Substitutions in a minibinder against a peptidase C58 YopT-type domain-containing protein

The target was a peptidase C58 YopT-type domain-containing protein from Pseudomonadota.

Target sequence: MVDGYAVSPIRIGSFDAYPIPNGKFMVLQPTFRDCSFACELMMRLDHHKISVDGNSGPIDKGRRRDMPEIASSLSANTGMEPVLLEYENVSYKKSLMGGLHETRRDALRDLGKKINEMGSCIFSKGGHVLMLDGVREHRGKFYLSIREPFHGEAIEFKDTKDFFRTDNGVKDKVSFKAIFLKKP

Starting binder sequence: DEEEIRRILRRRLERFLHYPELRDQINDELFERLFRRALEYRREFPDDDPEQSVRNALIHHFF

Predicted starting complex, target first:
């Protein structure tokens, strides 16, 4: 299904998991509603809380879950403490003095810091979730390393103004939500 | 190139037609919106190949 991967996927339950660099996997969601389950599997694989060759047990699927339910499930399936963060009123507003001072930039920088501390997070700005693996800033632009289970893509996503207006373009603000697993 | 972006976008959108939830959303209006967004990505990140520009546009829309 997913082009560009060097090796064939492994099958874990209903999911195809493609090995990618740094010992991680890109897990493709099998149905439209499975984004959170694919992300949960990627988190479990990241933290070695499921064997790539072993019995993974049933992996729930077929429905969307809110962030608290995902965090609860992840805690139950890993034995690790989840950290749910919410960045409310994230907006895209440029400083008139030519610098960028936006709550979006502050949120992305904090996410980058938290990823350095706790590893990749399950990230949402709406109803869909993906894995956020890193945030880098270069010449005033942000680049998000993501594992996107709907498209089956492990890429560096380019942040633009429109990213926070994807919701029909009428909202000035969105809420970012992230689930990390706390290091022991 | 615009024609290459249209070709890539058409190919990738066909993959989503197997999702019944998206069938009504994938139409000429969405195609043109995604096409314009892919061109915006290409203008802002001209070193990316057209496939990457389309990937960003699709992720932007569906995320």
């Amino acid at each position: 299904m997913v082009d560009g991967y060097a090796v064939s996927p492994i099958r874990i339950g209903s999911f195809d998991a493609y090995p990618i660099p740094n010992g991680k996997f890109m897990v493709l969601q099998p149905t439209f509603r499975d984004c959170s389950f694919a992300c949960e599997l990627m988190m479990r694989l990241d933290h070695h809380k499921i064997s790539v060759d072993g019995n993974s047990g049933p992996i729930d699927k077929g429905r969307r879950r809110d962030m608290p339910e995902i965090a609860s499930s992840l805690s139950a399936n890993t034995g690790m403490e989840p950290v749910l963060l919410e960045y409310e009123n994230v907006s895209y507003k440029k400083s008139l003095m030519g610098g960028l001072h936006e709550t979006r930039r502050d949120a992305l920088r904090d996410l980058g810091k938290k990823i350095n501390e706790m590893g990749s997070c399950i990230f949402s700005k709406g109803g869909h979730v993906l894995m956020l693996d890193g945030v880098r800033e270069h010449r005033g632009k942000f680049y998000l390393s993501i594992r996107e289970p709907f498209h089956g893509e492990a890429i560096e996503f380019k942040d633009t103004k429109d990213f926070f207006r994807t919701d029909n373009g009428v909202k000035d603000k969105v809420s970012f939500k992230a689930i990390f697993l706390k290091k022991p | 190139d615009e024609e290459e972006i249209r070709r890539i976008l058409r190919r990738r959108l066909e993959r989503f037609l197997h999702y019944p939830e998206l069938r009504d959303q994938i139409n000429d209006e969405l195609f043109e919106r995604l096409f314009r967004r892919a061109l915006e990505y290409r203008r802002e990140f001209p070193d990316d190949d057209p496939e990457q520009s389309v990937r960003n546009a699709l992720i932007h829309h569906f995320f």

All structures and binding outcomes here were computed, not measured.

1. The first candidate carried N56Q, at a helix 4 position that rested against target Phe157. Predicted binding went up relative to the starting design, making this the baseline. Gln56 kept that contact, touched target Lys158 and hydrogen-bonded to its backbone, so the extra reach probably helped in this setting.

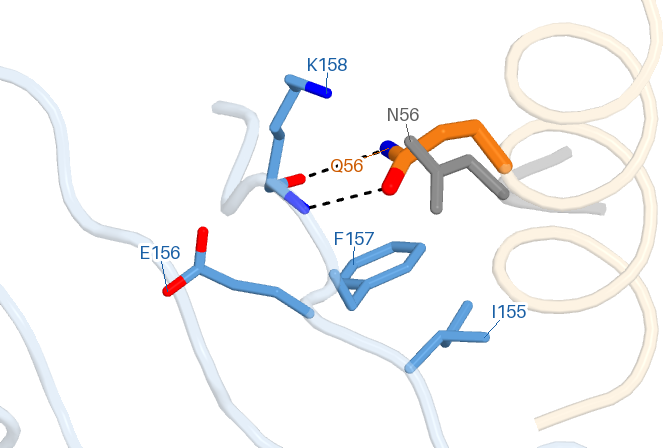
N56Q beside target Phe157 and Lys158, with the old side chain gray, the new one orange and target residues blue. Only one of the repeated predictions is pictured each time, with dashes for its possible hydrogen bonds; only those that persist from model to model count as bonds in the text.

2. In H18R+H60D, binder His18 had no steady partner, while His60 lay against target Phe157 and Asp162. The predicted advantage went to the candidate, and both substitutions were kept. Arg18 reached target Leu28, and Asp60 hydrogen-bonded to target Thr160 despite the nearby negative charge of Asp162. Either substitution could have supplied the gain.

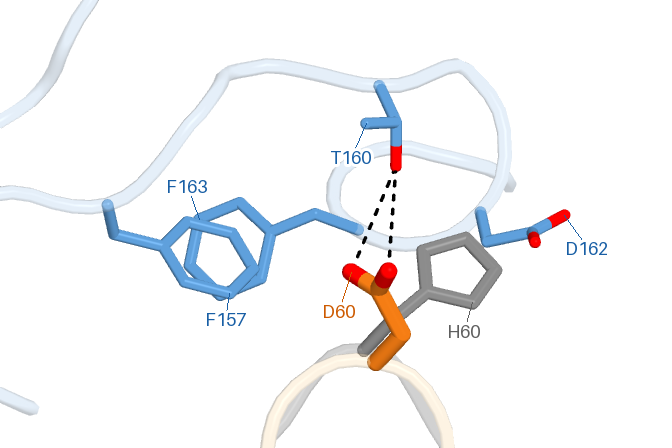
H60D with target Phe157, Thr160 and Asp162.

3. F45D+I59Y replaced Phe45, which touched target Lys158, and Ile59, which sat among target Ile146, His151, Glu153, Ile155, Phe157 and Phe163. Predicted affinity was lowered. Asp45 found no steady partner, and Tyr59 hydrogen-bonded to target Glu153 but left Ile155 and Phe157. Lost packing and several lost salt bridges plausibly outweighed the new bond.

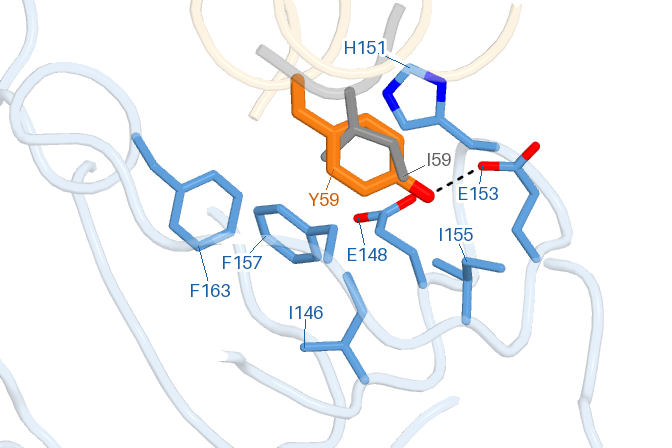
I59Y among target Ile146, His151, Glu153 and Phe163.

4. I59Y alone changed the same isoleucine in its largely hydrophobic patch. Modelled binding fell far below the baseline. Tyr59 again bonded to target Glu153, this time losing His151 and Phe163, and binder residues 15, 18 and 19 also lost contacts. The larger, more polar ring probably fitted poorly, though the contacts did not explain why it cost more without F45D.

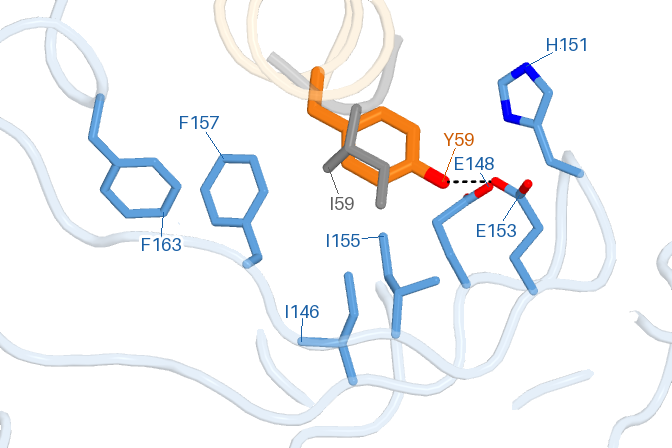
I59Y with target Glu148, Glu153, Ile155 and Phe157.

5. F45L replaced the binder loop ring that leaned on target Lys158. The baseline held the predicted advantage. Leu45 made no steady contact, and the salt bridges from binder Glu44 and Asp48 to target Lys141 and Lys158 disappeared. The ring may have steadied this edge of the interface by supporting the hydrocarbon stem of Lys158.

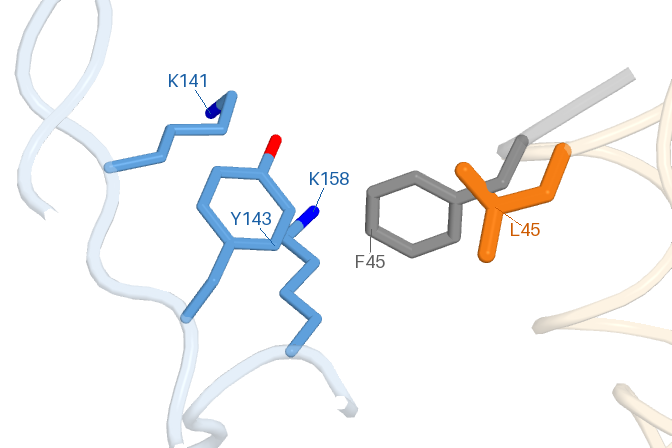
F45L near target Lys141, Tyr143 and Lys158.

6. F45D+L58I+D60E changed Phe45 on target Lys158, Leu58 at the fringe of target His151, and Asp60, which bonded to target Thr160. Expected affinity was reduced. Asp45 formed a salt bridge with target Lys158 and Ile58 settled against target His151, but Glu60 had no steady partner. The bridges from binder Glu44 and Asp48 vanished again, a possible cost of removing Phe45, although no single cause was isolated.

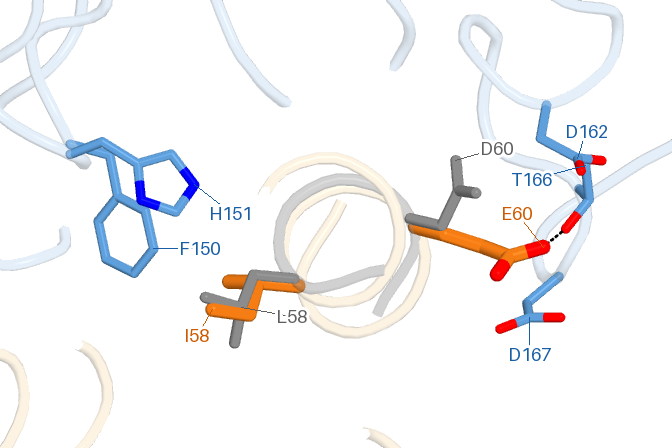
D60E and L58I near target His151 and Asp162, with the old binder laid onto the new pose.

7. In R15P+F16Y+L22Y, the original arginine bridged to target Asp3 and Glu153, Phe16 touched target Phe150 and His151, and Leu22 touched target Phe32 and Phe150. Predicted binding dropped steeply. Both tyrosines kept their predecessors' partners, and Tyr16 added a hydrogen bond to target His151, but Pro15 only touched target Phe150. Proline was a reasonable suspect, since it removed the salt bridges and tends to disrupt helices.

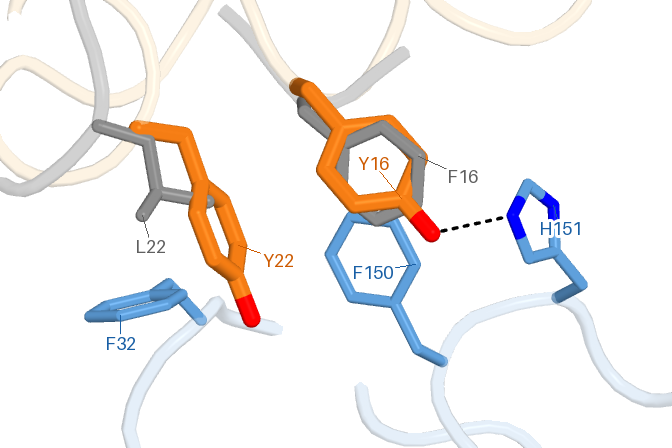
L22Y and F16Y by target Phe32, Phe150 and His151, with the old binder laid onto the new pose.

8. L58I by itself altered the leucine that grazed target His151. The prediction favored the baseline. Ile58 made fuller contact with that histidine, but binder Arg18 left target Leu28 and binder Asp60 lost its bond to target Thr160. Branching close to the backbone may have nudged helix 4 at the expense of other contacts.

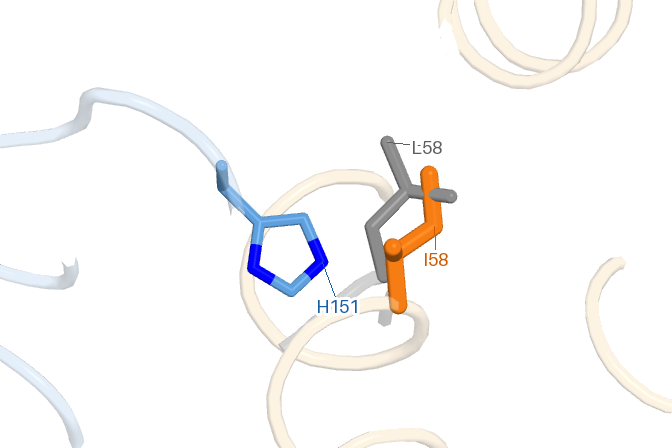
L58I beside target His151.

9. Y19N+L58F+F62A changed Leu58 again, along with two aromatic residues. Tyr19 lay on target Thr31, Phe32 and Phe150 and bonded to the target backbone, while Phe62 covered target Phe150 and His151. Computed affinity was greatly lowered. The binder could not be placed reliably, so new contacts were unknown, but removing two rings from target Phe150 was a plausible cause.

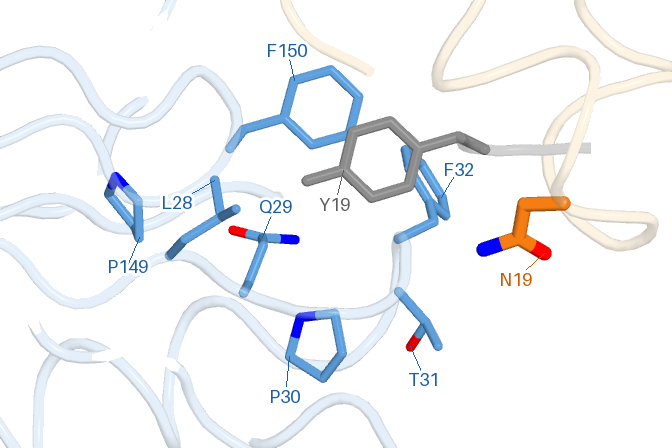
Y19N with target Gln29, Thr31, Phe32 and Phe150.

10. Q56F replaced the glutamine that touched target Phe157 and bonded to the backbone of target Lys158. Predicted binding was down sharply. Phe56 contacted target Phe157 and Phe163, while binder Ile59 and Asp60 each lost some packing. The ring could not supply the hydrogen bond and probably crowded its neighbors.

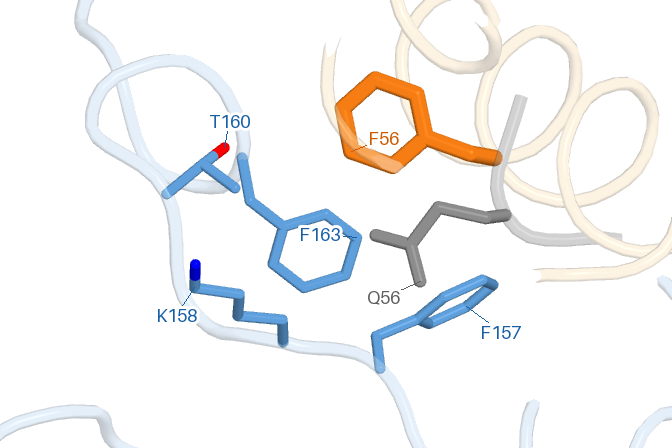
Q56F among target Phe157, Lys158 and Phe163.

11. R18L+L58Q+F62Q affected Arg18 on target Leu28, Leu58 near target His151, and Phe62 on target Phe150 and His151. The modelled advantage stayed with the baseline. Leu18 had no steady partner, Gln58 touched target His151, and Gln62 bonded to the backbone of target Lys125. These contacts apparently did not repay the lost packing.

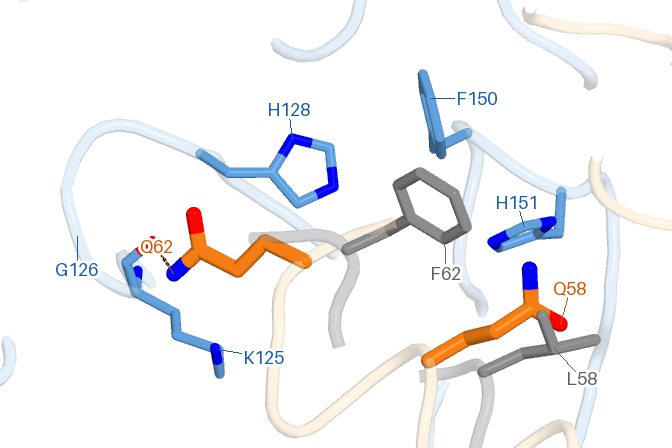
F62Q and L58Q near target Lys125, Phe150 and His151.

12. E21L+R37H+D60W replaced Glu21 on target Phe32, Arg37 in a salt bridge with target Asp162, and Asp60 beside that same aspartate. Predicted affinity was much reduced. No dependable arrangement of the complex emerged. Losing the positive charge or adding a bulky tryptophan could each have contributed.

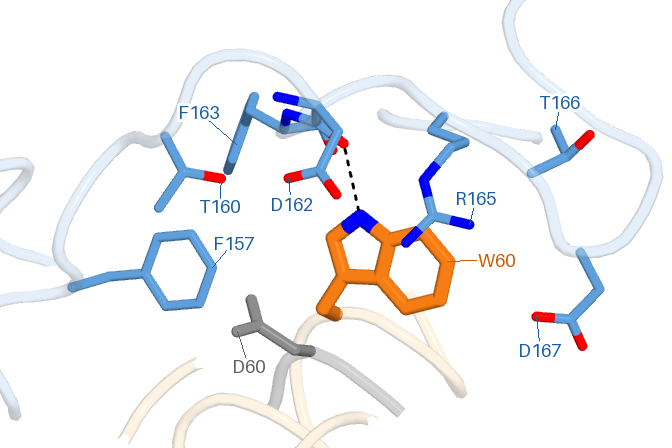
D60W with target Phe157, Thr160, Asp162 and Phe163.

13. R11N changed a helix 1 arginine that only brushed target Asp3. Computed binding went far down against the baseline. Asn11 made no steady contact, and binder Glu44 lost its bridge to target Lys141, which hardly explained so large a drop. Weaker long-range attraction or a less stable helix were possibilities.

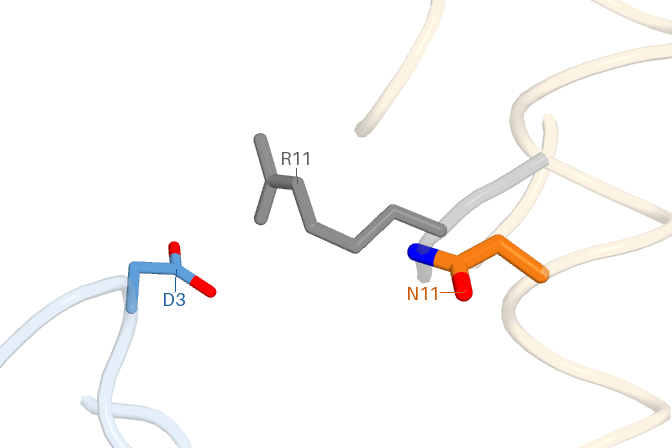
R11N beside target Asp3.

14. R11K+R15N+E21R altered Arg11 near target Asp3, Arg15 with its bridges to target Asp3 and Glu153, and Glu21 on target Phe32. The baseline had a large predicted advantage. The candidate's placement was too uncertain to read contacts from. As in candidate 7, Arg15 was removed, which suggested its importance without isolating it.

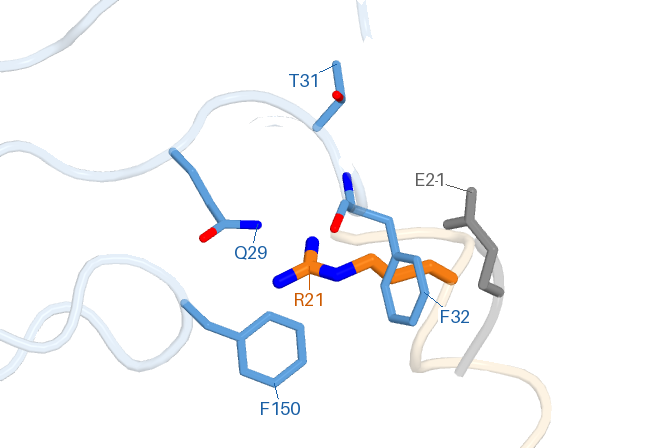
E21R near target Phe32 and Phe150, with the variant laid onto the earlier design's pose.

15. Y19F+R55N+Q56N changed Tyr19, bonded to the backbone of target Gln29 and Phe150; Arg55, bridged to target Glu153; and Gln56, bonded to the backbone of target Lys158. Predicted affinity was raised, and all three were carried forward. Phe19 packed against target Gln29, Thr31, Phe32 and Phe150, Asn55 bonded to the backbone of target Glu156, and binder Arg11 now paired with target Glu153. The restored Asn56 also reached the target Lys158 backbone, so glutamine's length was evidently unnecessary with these neighbors. Credit belonged to the combination.

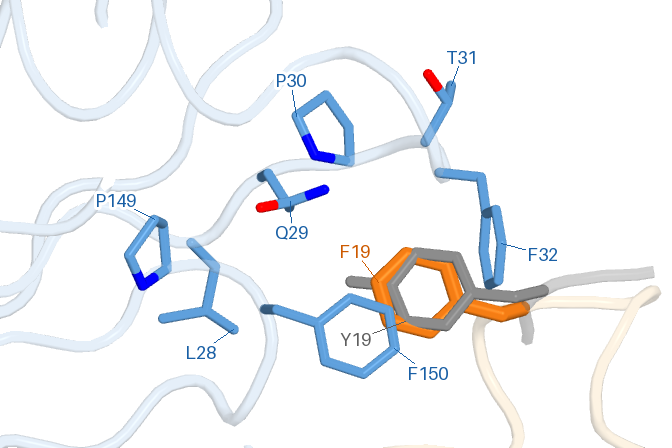
Y19F among target Gln29, Thr31, Phe32 and Phe150.

16. Q52L replaced a helix 4 glutamine that touched target Tyr143 and hydrogen-bonded to target Glu156. Modelled binding went up, and this became the baseline. Leu52 lay against target Tyr143, Glu156, Phe157 and Lys158. Covering those rings and side-chain stems was probably worth more than the hydrogen bond.

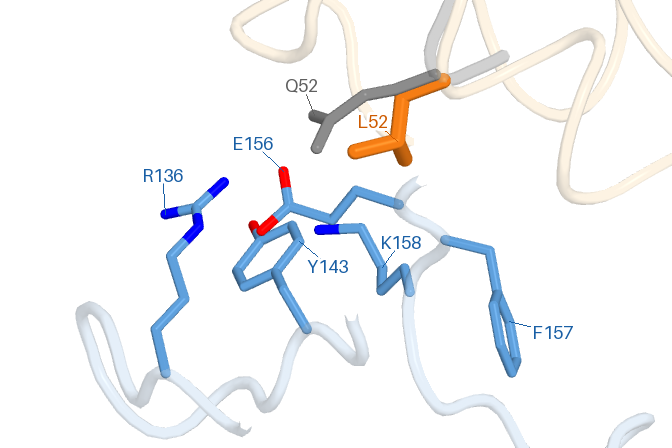
Q52L with target Tyr143, Glu156, Phe157 and Lys158.

17. F19T replaced the ring lying against target Gln29, Thr31, Phe32 and Phe150. The prediction favored the baseline by a wide margin. Thr19 only skimmed target Leu28, Phe150 and His151, and the contacts of binder helix 1 rearranged. Threonine was probably too small to fill the space between the target's phenylalanines.

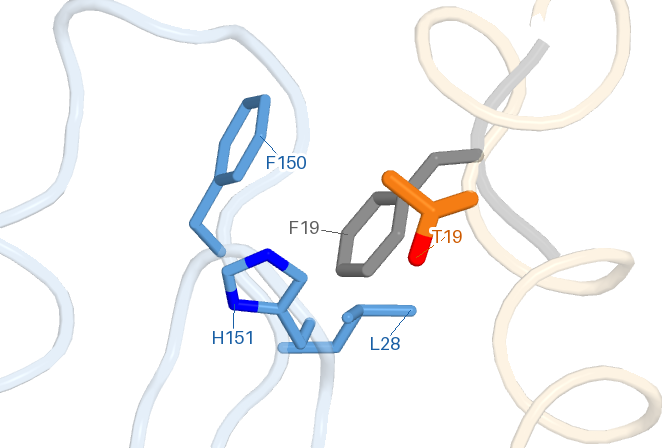
F19T near target Leu28, Phe150 and His151, with the old binder laid onto the new pose.

The best design overall was candidate 16, which differed from the start by H18R+Y19F+Q52L+R55N+H60D. It was predicted to bind far better than the starting design, with a confidently modelled interface.

Final binder sequence: DEEEIRRILRRRLERFLRFPELRDQINDELFERLFRRALEYRREFPDDDPELSVNNALIDHFF

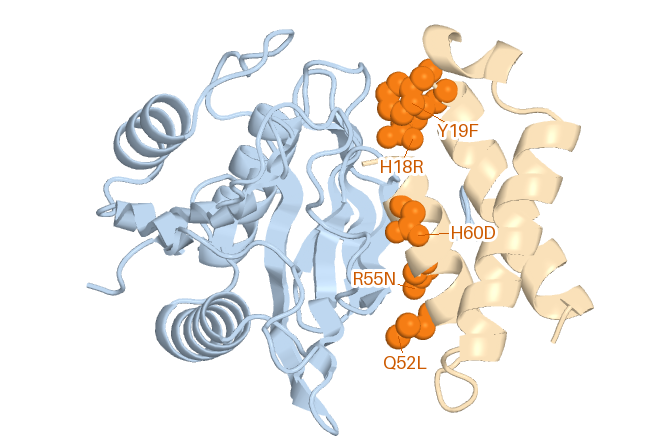
The final complex, with the target pale blue, the binder pale orange and side chains that differ from the start as orange spheres.

For this target, the predictions favored covering two hydrophobic areas. Around target Phe32, Phe150 and His151, that meant an aromatic ring at binder position 19, supported by Phe16, Leu22 and Phe62. Along the target strands bearing Tyr143, Ile155 and Phe157, it meant aliphatic side chains at binder positions 52 and 59, with Phe45 against target Lys158.

The favored polar contacts came from amides at binder positions 55 and 56, which bonded to the target's strand backbone, and arginines at 11, 12 and 15 facing target Glu153. Binder Arg18 and Asp60 were also retained, though their benefit was seen only as a pair. The predictions disfavored tyrosine at binder position 59, phenylalanine at 56, leucine at 45, isoleucine at 58, asparagine at 11 and a small polar residue at 19. Removing binder Arg15 or Phe62, or replacing Asp60 with glutamate or tryptophan, also looked unfavorable, but that evidence came only from combined substitutions.